Side-chain changes in a minibinder against a PIN domain-containing protein

An arginine on a strand of the target, a PIN domain-containing protein from Sulfuracidifex, stood out as a positive charge at the binding site. Elsewhere the site offered helices bearing hydrophobic side chains and aspartates, and a loop containing serine and histidine. The binder was a helical minibinder of 87 residues. All structures and outcomes described here came from computational prediction, and none was measured in a laboratory.

Target sequence: MIIVVAPSAYSLLPELAEIQKKENVVFYLTTMGISFALKHKIDVDSFLDVGFKVRAFSHKPPKVPGIEDYELEAALVAKELDGFLLTTDEKVKQRAEELGVKIIDLESLSRSS

Starting binder sequence: MDELVEEIIEEALAEGNELAVDMAYEQAKLLEEKGAGSVEKFVKRAKNLSELARVLQELGYSDEAISDFFRIVLRVVRRYRERRRRQ

Computed backbone of the complex, before any changes:
């Protein structure tokens, strides 16, 4: 199972790392999300150390009103990989669903373990 | 050559990661094209990291190889920031 973590959900990264130990999942971070984390002093490099992957969307992303570019990147990568987007932001969730992106939440991951 | 590009190459060699050395040279090339001056400034701009990753993806590097490279880049940037804070 492939899960792309939206920057809106970066506060959950420690919990996702614990889930990775117990479940057969691959977590992805995205390149604009990494820049976001560096600007806001959010630790992301320790999660790359434990096997989280990094990817950019393969094309120049379009402009979509109502969603930040780093959140849109995560949604587009999730769609490109035929994976799930994990987000805690309801507006990001709605925009991603309009783009045909599959959504997963933390409660679903925790209960399946 | 930017000091941090050299550190990234040294770290990649220490891990036996020859692909990361090649990707560090691609980063150095993009650094010059952008006029960024340093890896630390380069990684803070969202378009720069996205563009670098897209270039590496187009060149055929796997997600695993690119992820290992970015892990090394971020480790070197963190180490640099810690040195600057102590000085």
């Amino acid at each position: 199972m492939i899960i792309v973590v939206a920057p809106s959900a970066y506060s959950l990264l420690p919990e996702l790392a614990e889930i990775q130990k117990k479940e057969n999942v691959v977590f992805y971070l995205t390149t604009m999300g990494i820049s976001f984390a560096l600007k806001h002093k959010i630790d992301v490099d320790s999660f790359l150390d434990v096997g989280f992957k990094v990817r950019a969307f393969s094309h120049k992303p379009p402009k979509v009103p109502g969603i930040e570019d780093y959140e849109l990147e995560a949604a587009l990568v999730a769609k490109e990989l035929d994976g799930f987007l994990l987000t805690t932001d309801e507006k990001v969730k709605q925009r991603a669903e309009e783009l045909g992106v599959k959504i997963i939440d933390l409660e679903s991951l925790s209960r399946s373990s | 050559m930017d000091e941090l590009v050299e550190e990234i190459i040294e770290e990649a060699l220490a891990e036996g990661n020859e692909l990361a050395v090649d990707m560090a040279y691609e980063q150095a090339k993009l650094l010059e094209e952008k006029g960024a001056g340093s890896v630390e400034k380069f990684v803070k701009r969202a378009k720069n990291l996205s563009e670098l990753a897209r270039v590496l993806q187009e060149l055929g590097y796997s997600d695993e190889a690119i992820s290992d490279f970015f892990r090394i880049v971020l480790r070197v940037v963190r180490r640099y920031r810690e040195r600057r804070r102590r000085q």

Each variant was made from the running best and compared with it. Changed residues always belong to the binder, and the partners they touched belong to the target.

The first variant changed Gln27 to Leu in helix 2 and Ala46 to Pro in helix 4. Gln27 had made no lasting contact, while Ala46 had rested on the target's Met32. The calculation favored the pair, which became the running best. Pro46 touched both Met32 and Ser35, and Leu27 stayed clear of the target. Proline may have steadied the start of its helix, although neither change was tested alone.

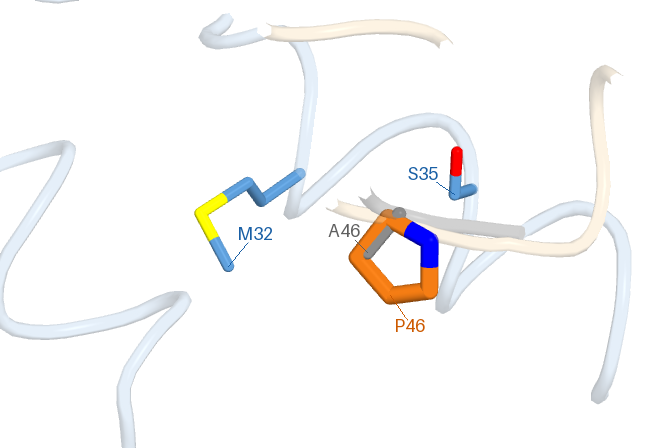
Ala46 to Pro beside target Met32 and Ser35, with the old side chain in gray, the new in orange and target residues in blue. Only one of the repeated predictions is pictured each time, with dashes for its possible hydrogen bonds; the text counts only contacts that most of the models share.

In helix 5, Asp63 to Arg was combined with Arg81 to Gln. Asp63 had formed a salt bridge with the target's Arg55 and a hydrogen bond with Tyr28, and Arg81 had lain against Leu38, bonding to its backbone. The ranking was essentially unchanged. Arg63 brought a like charge near Arg55 but hydrogen-bonded to Ser58, while Gln81 only grazed Leu38. New salt bridges, from binder Lys47 to target Asp69 and binder Glu64 to target Lys53, may have offset the losses.

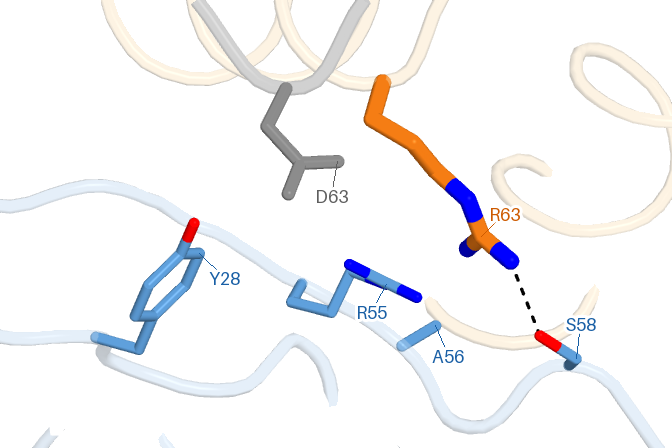
Asp63 to Arg, with target Tyr28, Arg55, Ala56 and Ser58.

The next variant changed Pro46 to Ala and Arg54 to Glu, both in helix 4. The proline had touched the target's Met32 and Ser35, and the arginine had packed against Ser58 and His59. Predicted affinity was far lower. Ala46 kept Met32 and made a backbone hydrogen bond to Ser35, but Glu54 merely brushed Ala56 and Phe57. The shorter, acidic side chain probably could not replace arginine along the target's loop.

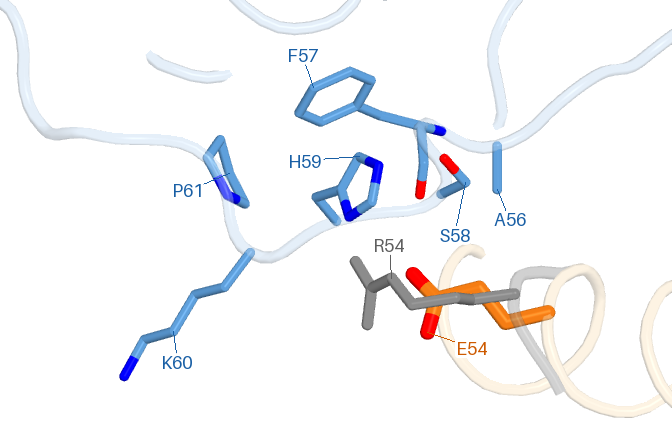
Arg54 to Glu, with the target stretch from Ala56 to Pro61.

Arg45 to Tyr altered a loop residue that had scarcely reached the target's Ser35, and Pro46 to Met replaced its neighbor on Met32 and Ser35. This variant ranked about level with the running best. Tyr45 remained peripheral, whereas Met46 extended to Phe36 and Tyr70. Binder residues 43, 49 and 50 lost contacts, perhaps cancelling the benefit of that reach.

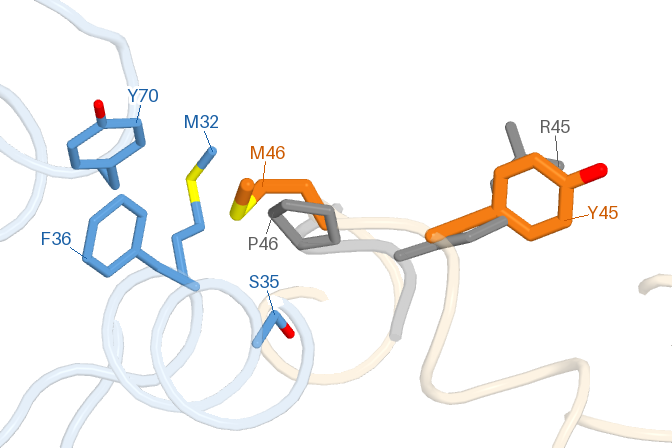
Pro46 to Met and Arg45 to Tyr, with target Met32, Ser35, Phe36 and Tyr70.

Pro46 to Ala was then paired with Ser50 to Glu, both at helix 4 positions that had touched the target's Met32. The calculation showed no real preference. Ala46 again bonded to Ser35 through the backbone, and Glu50 made a backbone hydrogen bond to Thr31 while approaching the like-charged Glu73. Since alanine was tolerated here, Arg54 to Glu was the likelier cause of the earlier large loss.

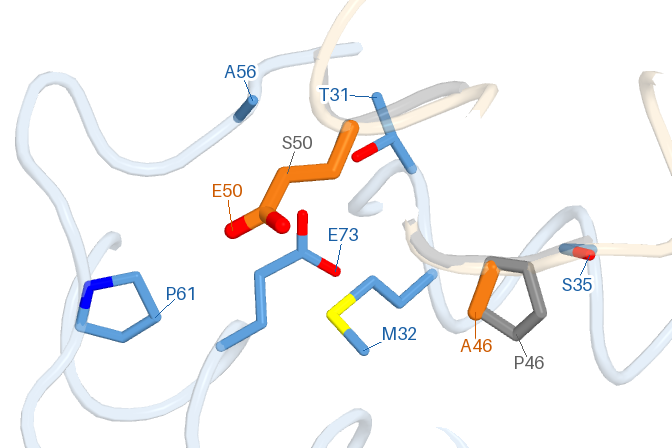
Ser50 to Glu and Pro46 to Ala, with target Thr31, Met32, Ser35 and Glu73.

Ser67 to Gly and Arg85 to Glu both lay in helix 5. Ser67 had sat against the target's Lys53 and hydrogen-bonded to the backbone of Val54, while Arg85 had no regular partner. The modelled interface deteriorated sharply. Gly67 barely reached Leu48 and Val54, and Glu85 remained unengaged. Glycine lacks the hydroxyl and tends to loosen helices, which suggested position 67 as the cause, though an effect of the charge reversal was not excluded.

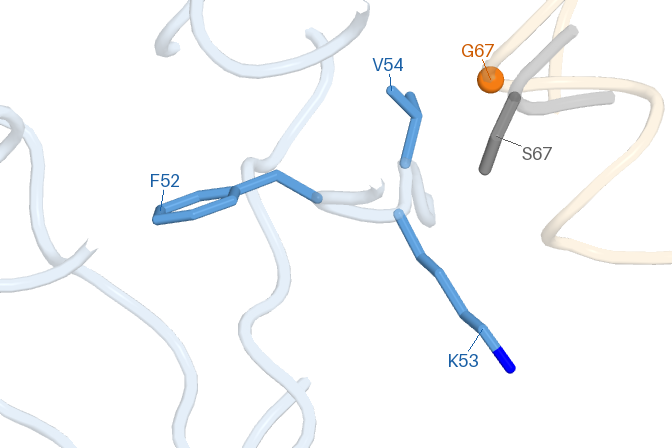
Ser67 to Gly, with target Phe52, Lys53 and Val54.

Another variant changed Val43 to Ala in helix 3 and Val77 to Ile in helix 5. Val43 had packed against the target's Leu38 and made a backbone hydrogen bond to Ser35, while Val77 had no stable contact. It was predicted to bind better and became the running best. Ala43 kept the hydrogen bond but gave up Leu38, which Ile77 now reached. Together they may have covered this hydrophobic side chain more comfortably.

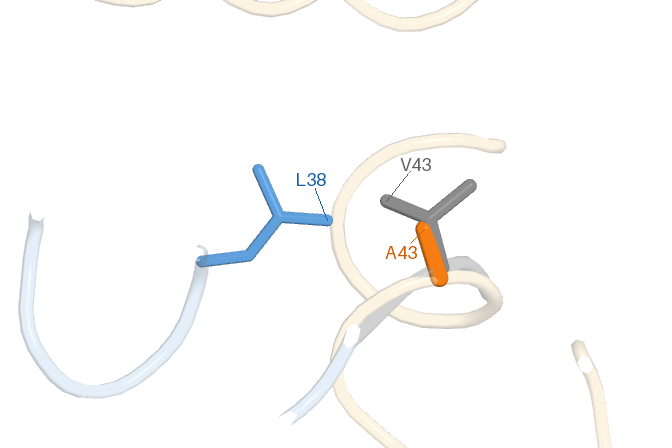
Val43 to Ala, with target Leu38.

Phe70 to Leu and Ile77 to Met followed, replacing helix 5 residues that had lain on the target's Thr31 and Val54 and on Leu38, respectively. Predicted affinity hardly moved. Leu70 retained only Val54, and Met77 stayed on Leu38, although binder Arg81 lost its hold there. Hydrophobic character seemed to matter more than exact shape at these positions.

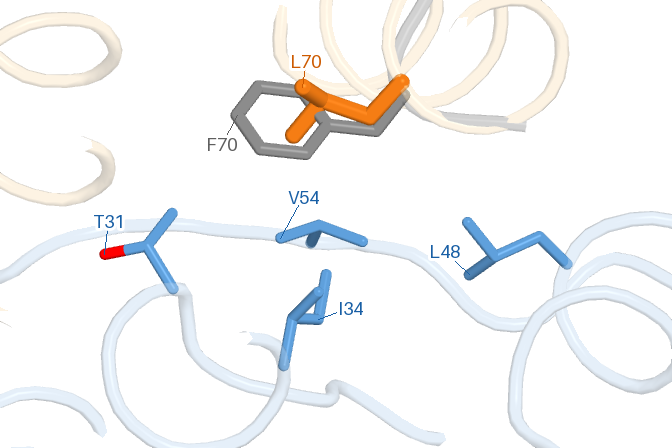
Phe70 to Leu, with target Thr31, Ile34, Leu48 and Val54.

On the same helix, Arg71 to Asp was combined with Arg78 to Leu. Arg71 had packed against the target's Leu48 and Asp49, and Arg78 had formed a salt bridge with Asp45. The variant ranked worse. Asp71 still touched Leu48 but lay near both aspartates, and Leu78 met Asp45 with no charge to offer. Repulsion, the missing salt bridge or both could explain the decline at this acidic patch.

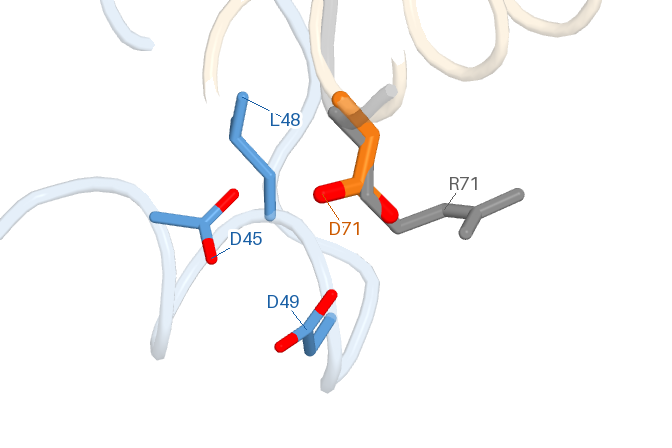
Arg71 to Asp, with target Asp45, Leu48 and Asp49.

Leu74 to Trp and Arg81 to Tyr placed aromatic rings on helix 5. Leu74 had contacted the target's Ile34, Leu38 and Asp45, and Arg81 had held Leu38. The modelled interface was of similar quality. Trp74 added Val44 and Leu48 to its partners, while Tyr81 hardly touched Leu38. There was apparently room for a large ring at position 74, with any gain possibly spent at position 81.

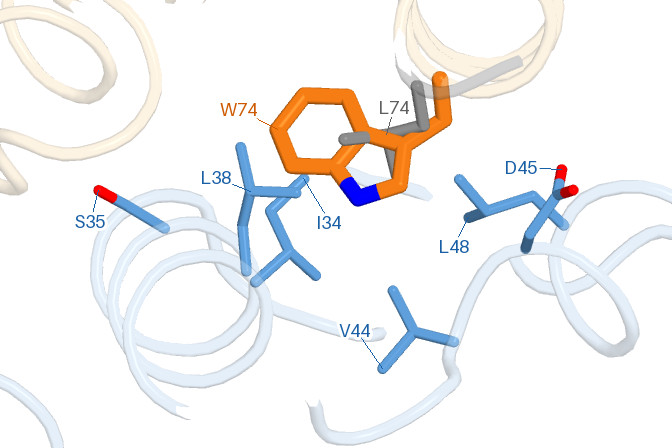
Leu74 to Trp, with target Ile34, Leu38, Val44, Asp45 and Leu48.

The next changes were Ser50 to Val and Ser67 to Ile. Ser50 had only skimmed the target's Thr31, Met32, Ala56 and Glu73, whereas Ser67 had bonded to the Val54 backbone. The calculation strongly disfavored this variant. It yielded no reliable binding arrangement, so new contacts could not be assigned. Branched side chains without a hydroxyl may have fitted poorly, and the glycine result cast more suspicion on position 67.

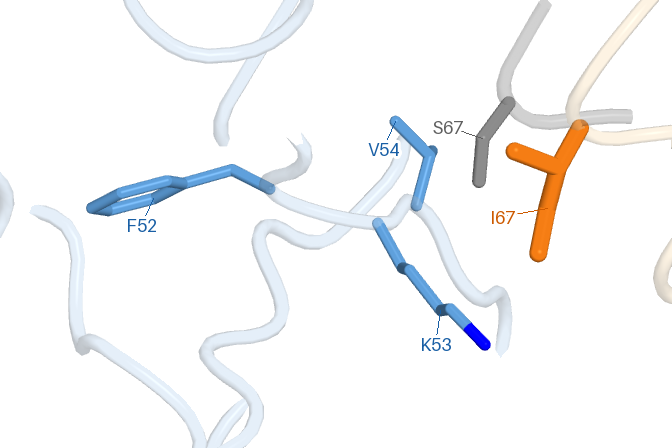
Ser67 to Ile, with target Phe52, Lys53 and Val54.

Arg45 to Glu came with Gln57 to Glu in helix 4. Arg45 had been at the fringe of the target's Ser35, and Gln57 had packed against Arg55 and Ala56, bonding to the latter's backbone. The ranking stayed much the same. Glu57 formed a salt bridge with Arg55 and Glu45 made a backbone hydrogen bond to Ser35, but binder Pro46 and Leu49 lost packing. The new polar contacts seemed only to replace what was given up.

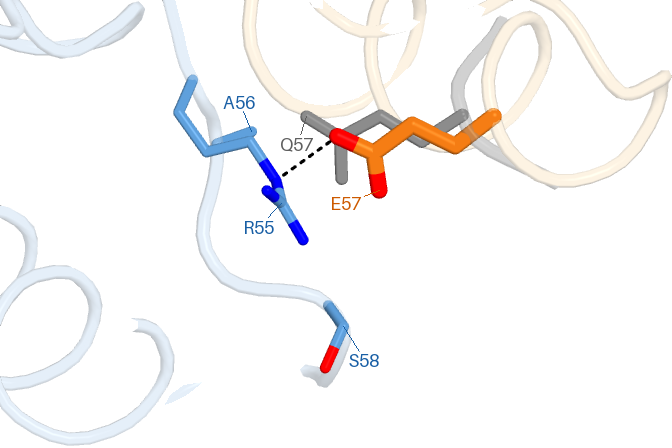
Gln57 to Glu, with target Arg55, Ala56 and Ser58.

Lys44 to Arg in helix 3 and Glu64 to Ile in helix 5 involved marginal residues, the first near the target's Ser35 and Leu38, the second near Lys53. Binding was predicted to be about equal. Arg44 also brushed Lys39, but neither new side chain engaged firmly, which probably explained the indifference.

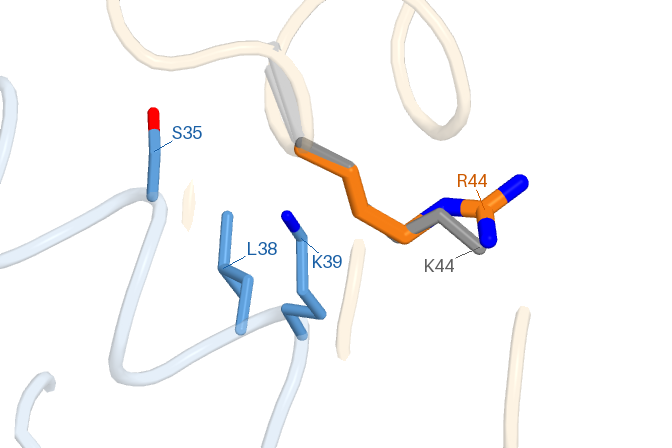
Lys44 to Arg, with target Ser35, Leu38 and Lys39.

Ala53 to Leu in helix 4 was tried with Ile66 to Met in helix 5. Ala53 had rested on the target's Thr31, and Ile66 had just reached Val54. Predicted affinity was lower. Leu53 spread onto Val54, Arg55 and Ala56, while Met66 lost contact. The added packing did not explain the decline, though crowding or disturbance of the binder's own core was possible.

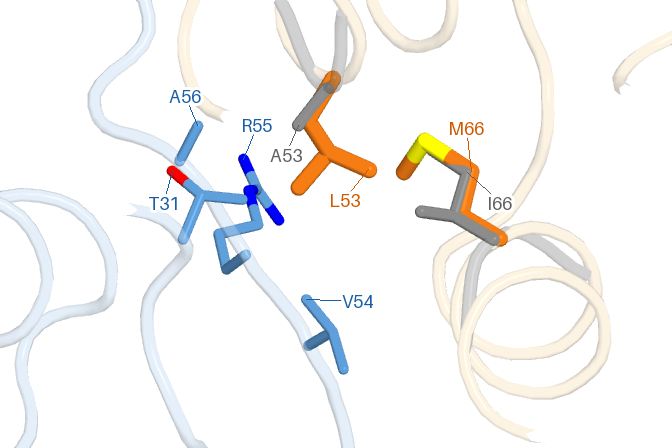
Ala53 to Leu and Ile66 to Met, with target Thr31, Val54, Arg55 and Ala56.

Lys44 to Leu was then combined with Gln57 to Met. The lysine had grazed the target's Ser35 and Leu38, and the glutamine had lain on Arg55 and Ala56 with a hydrogen bond to the backbone. The modelled interface improved, and this variant became the running best. Leu44 packed against Leu38 and Lys39, and Met57 against Arg55 and Ser58. Lysine and arginine have long hydrocarbon stems, and covering these may have outweighed the lost hydrogen bond, although the two changes could not be separated.

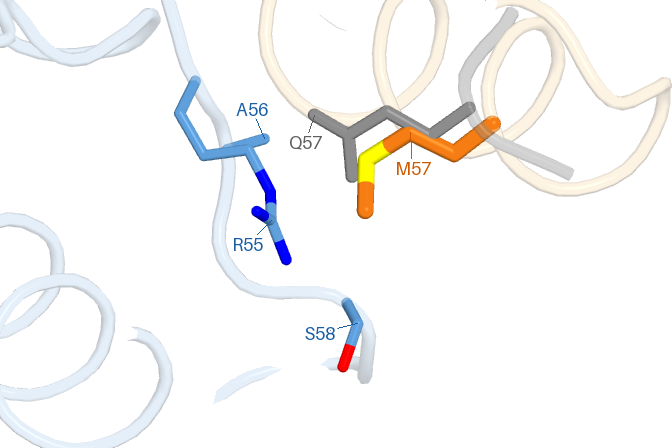
Gln57 to Met, with target Arg55, Ala56 and Ser58.

In helix 4, Lys47 to Gln replaced a slight contact with the target's Asp69, and Leu49 to Glu replaced packing on Thr31, Ile34 and Ser35. The variant ranked neither better nor worse. Gln47 stayed marginal and Glu49 kept only Thr31. The contacts did not reveal why the lost packing cost so little.

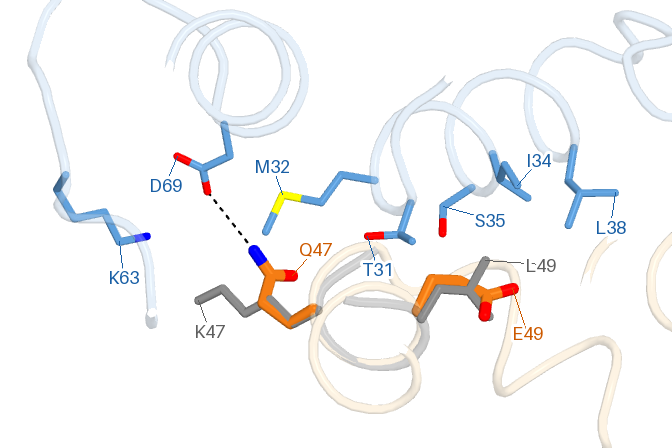
Leu49 to Glu and Lys47 to Gln, with target Thr31, Ile34, Ser35 and Asp69.

Ser67 to Gln and Arg71 to Leu altered the helix 5 residues that had faced the target's Lys53 and Val54, and Leu48 and Asp49, respectively. The variant was predicted to bind far worse. No dependable model of the complex emerged. Glutamine may have been too long for serine's place against the strand, and leucine removed a positive charge beside the aspartates, so either could have contributed.

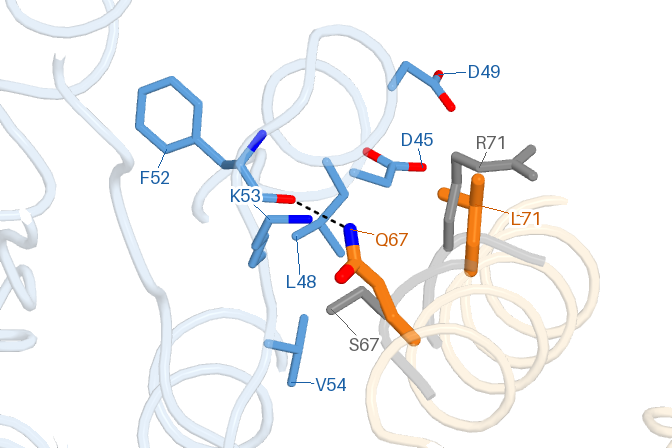
Ser67 to Gln and Arg71 to Leu, with target Asp45, Leu48, Asp49, Lys53 and Val54.

The best design overall therefore carried Gln27 to Leu, Val43 to Ala, Lys44 to Leu, Ala46 to Pro, Gln57 to Met and Val77 to Ile. It ranked far better than the starting design, and its interface was predicted with confidence.

Final binder sequence: MDELVEEIIEEALAEGNELAVDMAYELAKLLEEKGAGSVEKFALRPKNLSELARVLMELGYSDEAISDFFRIVLRVIRRYRERRRRQ

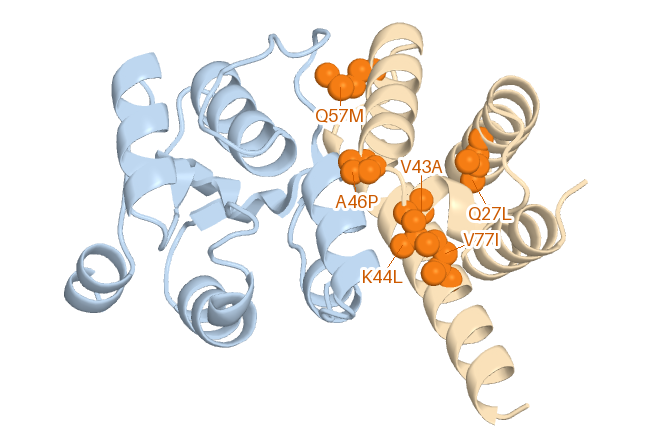
The final complex, with the target in pale blue, the binder in pale orange and side chains differing from the start as orange spheres.

Against this target, the predictions favored a small hydroxyl side chain at binder position 67, bonded to the backbone of target Val54. Every variant replacing that serine ranked far worse, although each carried a second change. They also favored arginine at position 54 against the target's Ser58 and His59, and arginines at 71 and 78 which, with binder Arg75, faced the acidic patch of Asp45 and Asp49.

Around these anchors, the calculation favored hydrophobic side chains at binder positions 44 and 77 on target Leu38, accompanied by alanine at 43, and methionine at 57 along target Arg55. Positions 70 and 74 accepted other hydrophobic residues, and 46, 49 and 63 tolerated varied chemistry. The changes to avoid, on these predictions, were replacing Ser67, introducing acids at 54 or 71, removing the charge at 78, and enlarging Ala53 together with Ile66 to Met.